The target is bacterial ribosomal RNA large subunit methyltransferase J.

Target sequence: MLSYQHGFHAGNFADLHKHLVLTLLLDSLNRKAKPWSYLETHSGRALYDLDDAQAQKTGEYRQGIARVWETEWPEPLRLYLEQVKRVNSGGALQHYPGSPTIAAGMARDDDRIRLMELHPTEVEALRCVFERDARVAVHHRDGYEGVGALLPPTPRRGMVLIDPSYEVKEEYAQVVRFLAKAQRRWPTGIFAIWYPLLAANRWQGLIEGVKAEAQGAVLRSELKVAPEDSGGMYGAGMLVVNPPWQLDQQLEQAVPLLAQGLGCDTPGSVLCEWVVAPE

Starting minibinder sequence: MDEVERRFQRTKPRFLRAFVEEREALGKGGNPEAEREAEAALDRAYRELRAKKSEISSDEVFKILLAQRMAKAIDDVLARYGVDDRDVPPER

Here is the predicted structure of the unmutated complex.
Amino acid sequence: MLSYQHGFHAGNFADLHKHLVLTLLLDSLNRKAKPWSYLETHSGRALYDLDDAQAQKTGEYRQGIARVWETEWPEPLRLYLEQVKRVNSGGALQHYPGSPTIAAGMARDDDRIRLMELHPTEVEALRCVFERDARVAVHHRDGYEGVGALLPPTPRRGMVLIDPSYEVKEEYAQVVRFLAKAQRRWPTGIFAIWYPLLAANRWQGLIEGVKAEAQGAVLRSELKVAPEDSGGMYGAGMLVVNPPWQLDQQLEQAVPLLAQGLGCDTPGSVLCEWVVAPE
Amino acid sequence: MDEVERRFQRTKPRFLRAFVEEREALGKGGNPEAEREAEAALDRAYRELRAKKSEISSDEVFKILLAQRMAKAIDDVLARYGVDDRDVPPER
């Protein structure tokens, strides 16, 4: 799948939730001086231009980032919005950062970022973007195979972001199989898995598969923005395996505020629960 | 030529190489017309973005946007010359 197709969706509610979780995970890793490794199975683009024809055609960012980015928010949510502001230094909302840009913006000198991308033109674009950043390596590989080959990483502390398109139904099971193998190689790694809420509900099988295969605690966070029968992605979620201390409390504070800012803070719009409780 | 154009001229061959490699991976042979069109598309992407450079907040943002528009330009030419199986938005 071509990464440029995310330009139709960049800065929508799902991106806000996903990138909030990502920034909280990286912030938690930054609390210790020890360096970390960050790996992505499906990197996507470094930056999305909200003035582009794709973003303008759907306008999804107008009901997403545009609604919240100028409001003063308390610290868990404010940390994420600082990452958006870093790519909009002129004051107007023109761009939305992809996960590689967020990670590079939060990484310290000794932290390492490994990005997987399978499409050769998108690989070349990422290499051009990060060509002078010695912390970042771009790999022209399948995301599951490529990340798996690098585990355990150096530095050995860190996380993997698993953010596939789910365009084929088999990918839900593929993510579970990947997680099982990755945990054997890297038992202490944090694994963050994005998933859409769709009426077809294959995401339910993903959650049960992760529950069955996880070797540690699993936190589930969801944001719903529409009724289930609204004919599309009505919500999105993140499963976090081996979540850092207090991530549940941070999300319980931040995600309801995000839902409020998006105008979707109705009963049941926010979920934060343990799929596998910490010991 | 200035540093912005020098950077473009340095990166353009890399995107043209990616174009050729993708065609080979799909079982296509060399196609001089497609390659000329790919190069023209890259030049057009550069000219269009360069014309807006005063509206772009930083040189770093410009570099990112250019690389990504070049990738898009190449993908559009690939689709016109036999790569056309992914045309729908994700999730639908």
């Amino acid at each position: 799948m071509l990464s440029y197709q995310h330009g139709f969706h960049a800065g929508n509610f799902a991106d806000l939730h996903k990138h909030l979780v990502l920034t909280l995970l990286l912030d938690s890793l930054n609390r210790k001086a020890k360096p970390w490794s960050y790996l992505e199975t499906h990197s996507g683009r470094a930056l999305y231009d909200l003035d582009d024809a794709q973003a303008q055609k759907t306008g999804e960012y107008r009901q997403g980032i545009a609604r919240v980015w100028e409001t003063e928010w308390p610290e868990p949510l404010r940390l994420y919005l600082e990452q958006v502001k870093r790519v909009n230094s002129g004051g107007a909302l023109q761009h939305y950062p992809g996960s590689p840009t967020i990670a590079a913006g939060m990484a310290r000198d000794d932290d390492r970022i490994r990005l997987m991308e399978l499409h050769p033109t998108e690989v070349e674009a990422l290499r051009c973007v990060f060509e002078r950043d010695a912390r970042v390596a771009v790999h022209h590989r399948d995301g599951y195979e490529g990340v798996g080959a690098l585990l355990p990483p150096t530095p050995r502390r860190g996380m993997v972001l698993i953010d596939p398109s789910y365009e084929v139904k088999e990918e839900y099971a593929q993510v579970v199989r990947f997680l099982a193998k990755a945990q054997r190689r890297w038992p202490t790694g944090i694994f963050a898995i994005w998933y859409p809420l769709l009426a077809a509900n294959r995401w339910q099988g993903l959650i049960e598969g992760v529950k069955a295969e996880a070797q540690g605690a699993v936190l589930r966070s969801e944001l719903k923005v529409a009724p289930e029968d609204s004919g599309g992605m009505y919500g999105a979620g993140m499963l976090v395996v081996n979540p850092p201390w207090q991530l549940d409390q941070q999300l319980e504070q931040a995600v309801p505020l995000l839902a409020q800012g998006l105008g979707c803070d109705t009963p049941g719009s926010v979920l934060c629960e343990w799929v596998v409780a910490p010991e | 030529m200035d540093e912005v154009e020098r950077r473009f001229q340095r990166t353009k061959p890399r995107f043209l190489r990616a174009f050729v490699e993708e065609r080979e991976a799909l079982g296509k042979g060399g196609n001089p017309e497609a390659e000329r069109e790919a190069e023209a598309a890259l030049d057009r992407a550069y000219r269009e973005l360069r014309a807006k450079k005063s509206e772009i907040s930083s040189d770093e943002v410009f570099k990112i946007l250019l690389a990504q528009r070049m990738a898009k330009a190449i993908d559009d030419v690939l689709a016109r010359y036999g790569v056309d199986d992914r045309d729908v938005p994700p999730e639908r």

Every structure and binding effect described here is a computed prediction, and none has been measured.

## Design 1: A71T

How would you classify A71T, in the binder's third helix: does it raise affinity, lower it or leave it alone? It lowers predicted affinity sharply.

The binder's A71 rests against target T121, and with threonine there the binder has no reliable placement. Threonine branches right beside the backbone, so it may fit poorly where a lone methyl group sits comfortably. The starting sequence remains the working design.

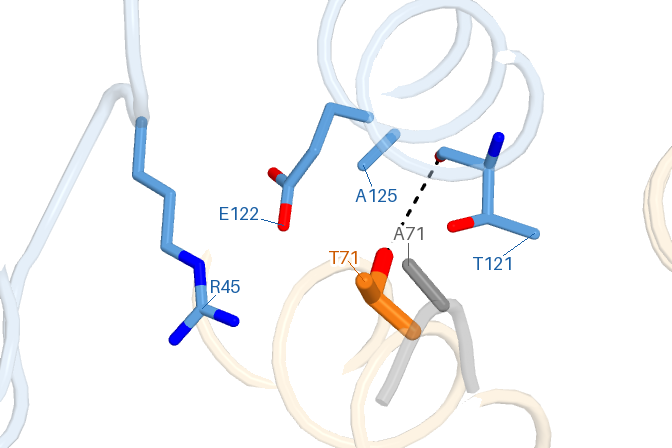
A71T beside target R45, T121, E122 and A125, with the old side chain in gray, the new one in orange and target residues in blue. Here and below, any dashes link polar atoms that lie close in one sampled model; a bond that most other predictions lack is treated as absent in the text.

## Design 2: F15V/E91Y

A colleague thinks F15V/E91Y binds more poorly than the working design. Do you agree? The prediction does, by a wide margin.

In the binder's first helix, F15 lies across target E124, A125 and C128, while E91, in its tail, only grazes target S165. The variant yields no dependable structure of the complex. Losing the broad aromatic ring is a plausible cause, though the two replacements cannot be separated.

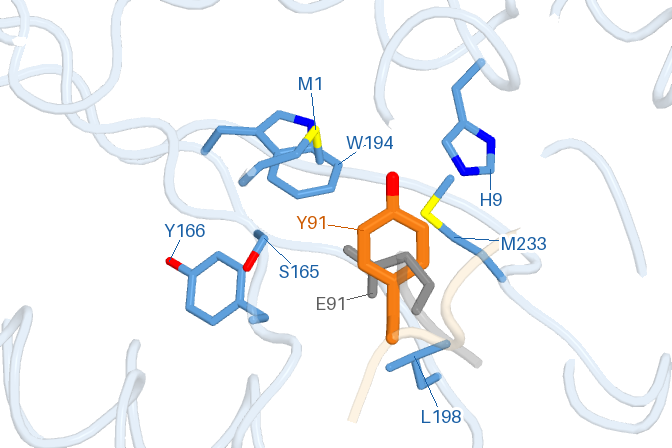
E91Y with target M1, H9, S165, Y166, W194, L198 and M233.

## Design 3: A18G/A67L

With A18G/A67L in the binder, would the complex be more or less stable? Less stable, as modelled.

Binder A18 touches target P120, and binder A67 touches target A125. How the variant docks is uncertain. Glycine removes a methyl group and tends to loosen helices, while leucine may crowd the target's helix, so either could be responsible.

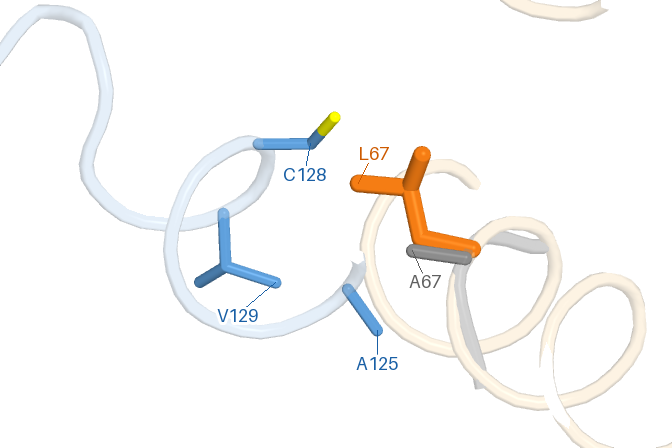
A67L near target A125, C128 and V129.

## Design 4: I64F/R86Y

Suppose you can afford only variants that improve binding. Does I64F/R86Y qualify? It does not; predicted binding goes down.

The binder's I64, in the third helix, nestles against the hydrophobic target residues L47 and V129. In its tail, R86 makes a backbone hydrogen bond to target Q5. The new side chains cannot be placed with confidence. A rigid phenyl ring may be too bulky at 64, but the tail replacement could also contribute.

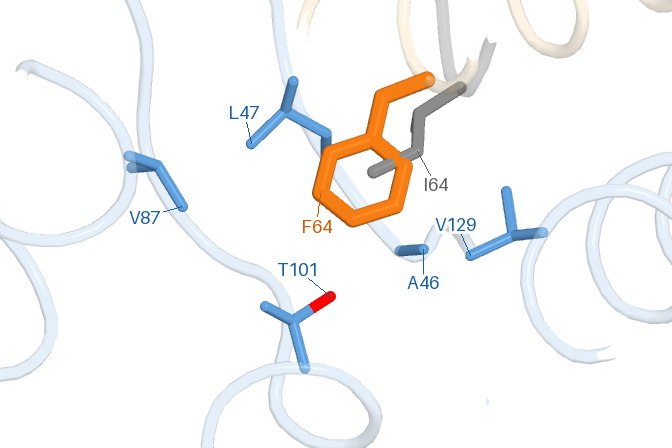
I64F among target A46, L47, V87, T101 and V129.

## Design 5: F15Y/R92N

Is F15Y/R92N affinity-enhancing, affinity-reducing or neutral? It is predicted to reduce affinity.

Binder Y15 keeps the contacts with target E124 and C128 but loses the one with A125. Position 92, at the binder's end, has no lasting contact before or after. Suspicion therefore falls on the added hydroxyl, which may keep the ring from seating as before, although it is not tested alone.

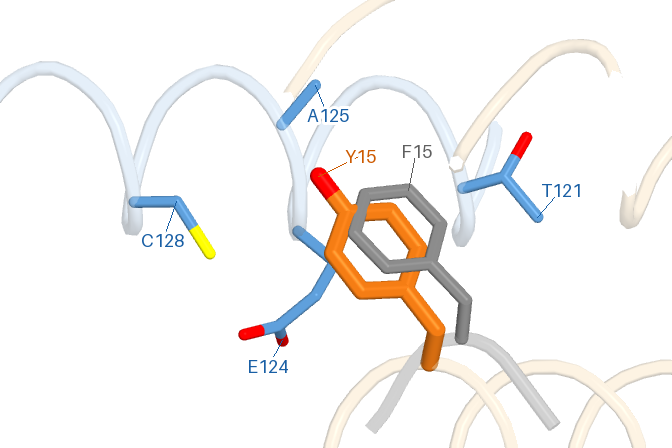
F15Y with target T121, E124, A125 and C128.

## Design 6: V61Y/V88N

Is your neighbour justified in expecting V61Y/V88N to weaken binding? Yes, computed binding is weaker.

V61, early in the binder's third helix, leans on target H95, and V88 in the tail just brushes target Q5. No trustworthy arrangement emerges for the variant. Tyrosine may be too large at 61, but the contacts cannot settle which replacement matters.

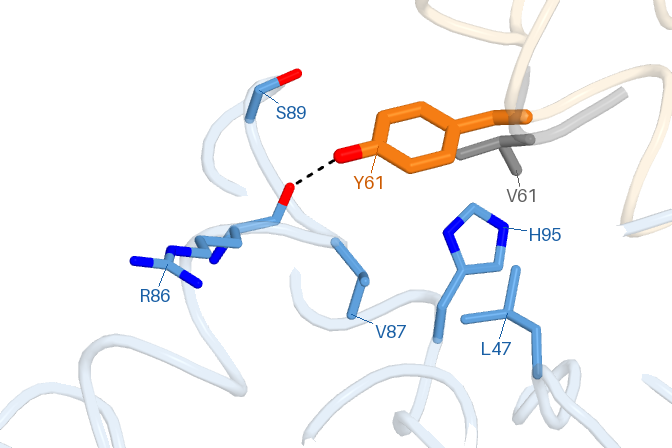
V61Y with target L47, R86, V87, S89 and H95.

## Design 7: I64V

What would I64V do to the stability of the complex? It is predicted to leave it about equally stable.

Valine, one carbon smaller, still reaches target L47 and V129. The binder shifts, and its Q68 gains packing against target L47. This patch appears to tolerate a slightly smaller branched hydrophobic residue. With no clear gain, the working design keeps I64.

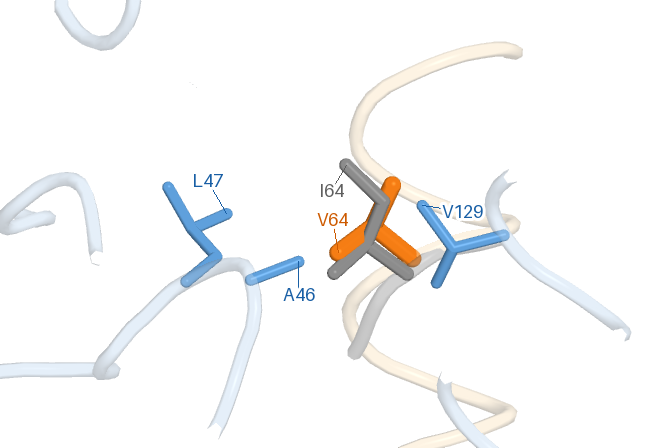
I64V beside target A46, L47 and V129.

## Design 8: A71D/P89H

Would A71D/P89H earn a place in a budget reserved for stronger binders? No, predicted binding falls steeply.

Binder P89, in the tail, has no regular partner, whereas A71 sits against target T121. As with A71T, the docking becomes unreliable. Aspartate would add both bulk and a negative charge near target E122, which makes it the likelier culprit of the pair.

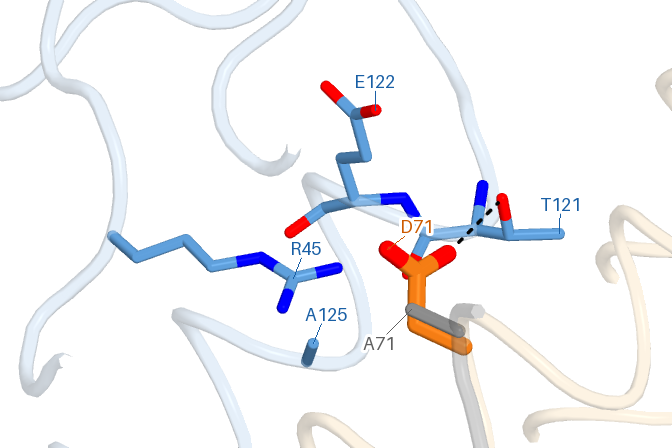
A71D near target R45, T121, E122 and A125.

## Design 9: V61L/A67L

Where would you file V61L/A67L: higher, lower or unchanged affinity? Much lower, according to the prediction.

Both replacements enlarge side chains on the third helix, where V61 meets target H95 and A67 meets target A125, and no convincing bound position results. Both designs containing A67L fare poorly, which suggests limited room at 67, though neither isolates it. Extra hydrophobic surface is useful only where it fits.

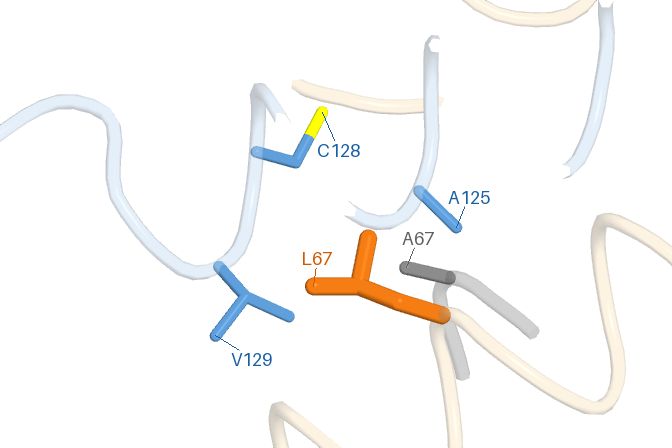
A67L with target A125, C128 and V129.

## Design 10: D85A/R92K

A colleague suspects that D85A/R92K binds more poorly than the working design. Is that so? No, it is predicted to bind far more strongly.

In the binder's tail, D85 has no consistent contact, but A85 settles against target H119 and P120. K92 only skims target R141, where R92 had no steady partner. The binder also shifts: its V61 reaches target L47, A67 reaches target C128 and V88 reaches target P120, while its R69 gives up a salt bridge to target D49.

Aspartate is costly to withdraw from water, so alanine may let the tail lie against the target. That is an inference, since the replacements arrive together. Both enter the working design.

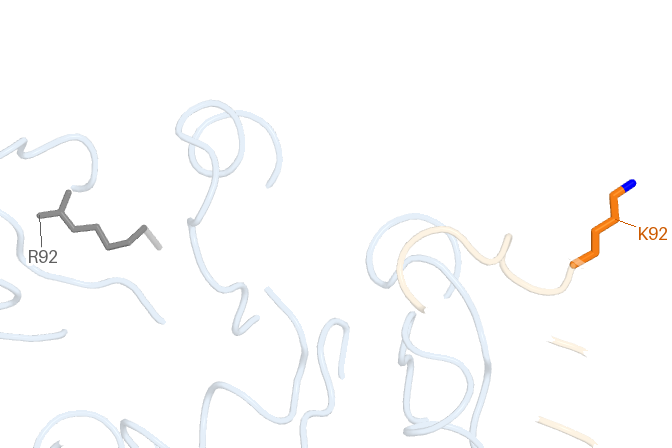
R92K, with the old binder laid onto the new pose and no target residue near enough to draw.

## Design 11: A18L

If A18L goes in next, does the complex become more or less stable? More stable, in the model.

In the shifted arrangement, binder A18 no longer holds a contact. Leucine extends from the first helix to target T121 and E124, apparently filling a gap that alanine cannot span. Elsewhere, binder L65 gains contact with target D49, and binder R7 is no longer close to the like-charged target R132. The binder loses F15's contact with target A125 and K63's hydrogen bond to the backbone of target V129. A18L is carried forward.

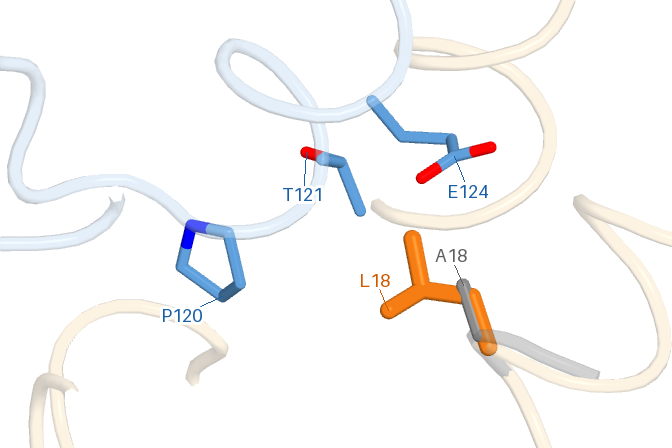
A18L beside target P120, T121 and E124.

## Design 12: R7F/E22I

If only improved binding justifies the expense, is R7F/E22I worth ordering? It is; predicted binding goes up.

Both positions lie on the first helix. Binder R7 makes a salt bridge with target E131 and a hydrogen bond to the backbone of C128, and F7 instead packs against those same residues. I22 keeps E22's contact with target P120, offering a hydrophobic side chain to the proline ring. Binder R10, R14 and F15 also gain packing on target E131, E124 and A125, respectively.

Nonpolar packing seems to suit these sites, although neither replacement can claim the credit alone. The working design takes both.

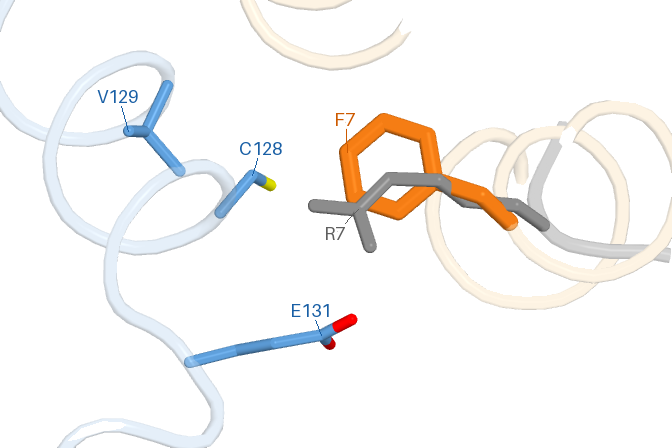
R7F with target C128, V129 and E131.

## Design 13: R14D/A71Y

Does R14D/A71Y count as enhancing, reducing or neutral for affinity? Reducing, and the predicted loss is large.

Binder R14 forms salt bridges with target E124 and E131. Aspartate forfeits both and sets a negative charge beside E124. Binder Y71 keeps the contact with target T121 and adds H119 and E122, with a hydrogen bond to the latter. Meanwhile, binder F7, F15 and V61 lose their respective contacts with target E131, A125 and L47. The charge reversal probably hurts, and tyrosine's bulk may disturb the fit as well. Neither is kept.

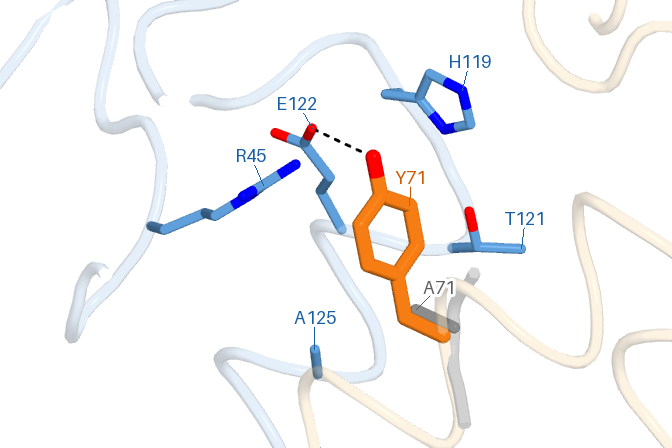
A71Y among target R45, H119, T121, E122 and A125.

## Design 14: L65I/A71K

Someone argues that L65I/A71K binds less well than the working design. Would you side with them? The prediction does: binding is weaker.

Binder I65 retains target L47 and H95 but lets go of D49. K71 reaches beyond target T121 to E122 and A125. Binder Q68 gains a hydrogen bond to target E122 but loses those to the backbone of A46 and L47, and binder V61 parts from target L47. New contacts around 71 seem to come at the expense of the third helix's seating, though either replacement might cause this. The working design stays as it is.

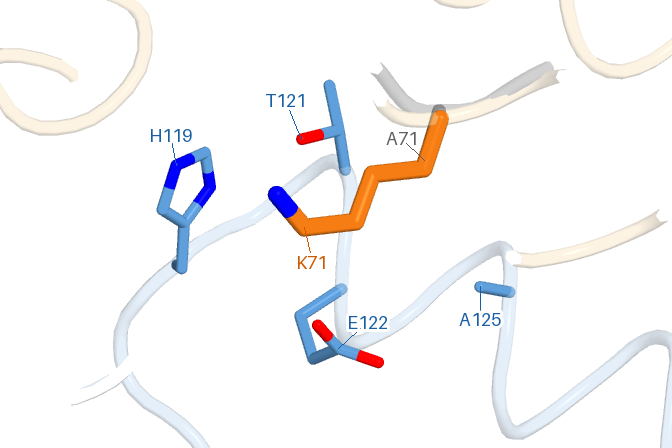
A71K near target H119, T121, E122 and A125.

## What does this target want?

The best design overall carries R7F/A18L/E22I/D85A/R92K. It is predicted to bind far better than the start, and its interface is modelled with confidence.

Final sequence: MDEVERFFQRTKPRFLRLFVEIREALGKGGNPEAEREAEAALDRAYRELRAKKSEISSDEVFKILLAQRMAKAIDDVLARYGVDARDVPPEK

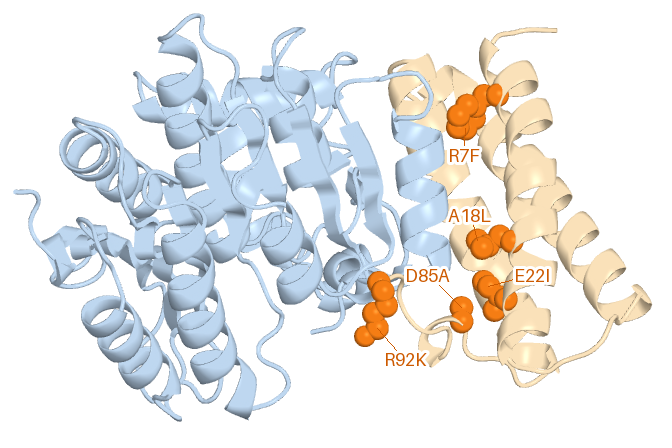
The whole final complex, with the target in pale blue, the binder in pale orange and side chains that differ from the start as orange spheres.

On the binder's first helix, the predictions favor hydrophobic side chains along the target stretch from P120 to E131: phenylalanine at 7 and 15, leucine at 18 and isoleucine at 22. Beside them belong positive charges, with R10 pairing with target E131 and R14 with both E124 and E131.

On the third helix, they favor aliphatic V61, I64 and L65 around target L47, with valine about as good at 64, and small alanines at 67 and 71. Binder Q68 supplies hydrogen bonds to the target backbone at A46 and L47, and D75 to target H119 and T121. The favored tail has a small, uncharged residue at 85, against target P120.

The predictions argue against enlarging 61, 67 or 71, placing an aromatic ring at 64, shrinking or hydroxylating F15, and reversing the charge at 14. Most of these cautions rest on paired replacements, and only threonine at 71 is shown to be unfavorable on its own.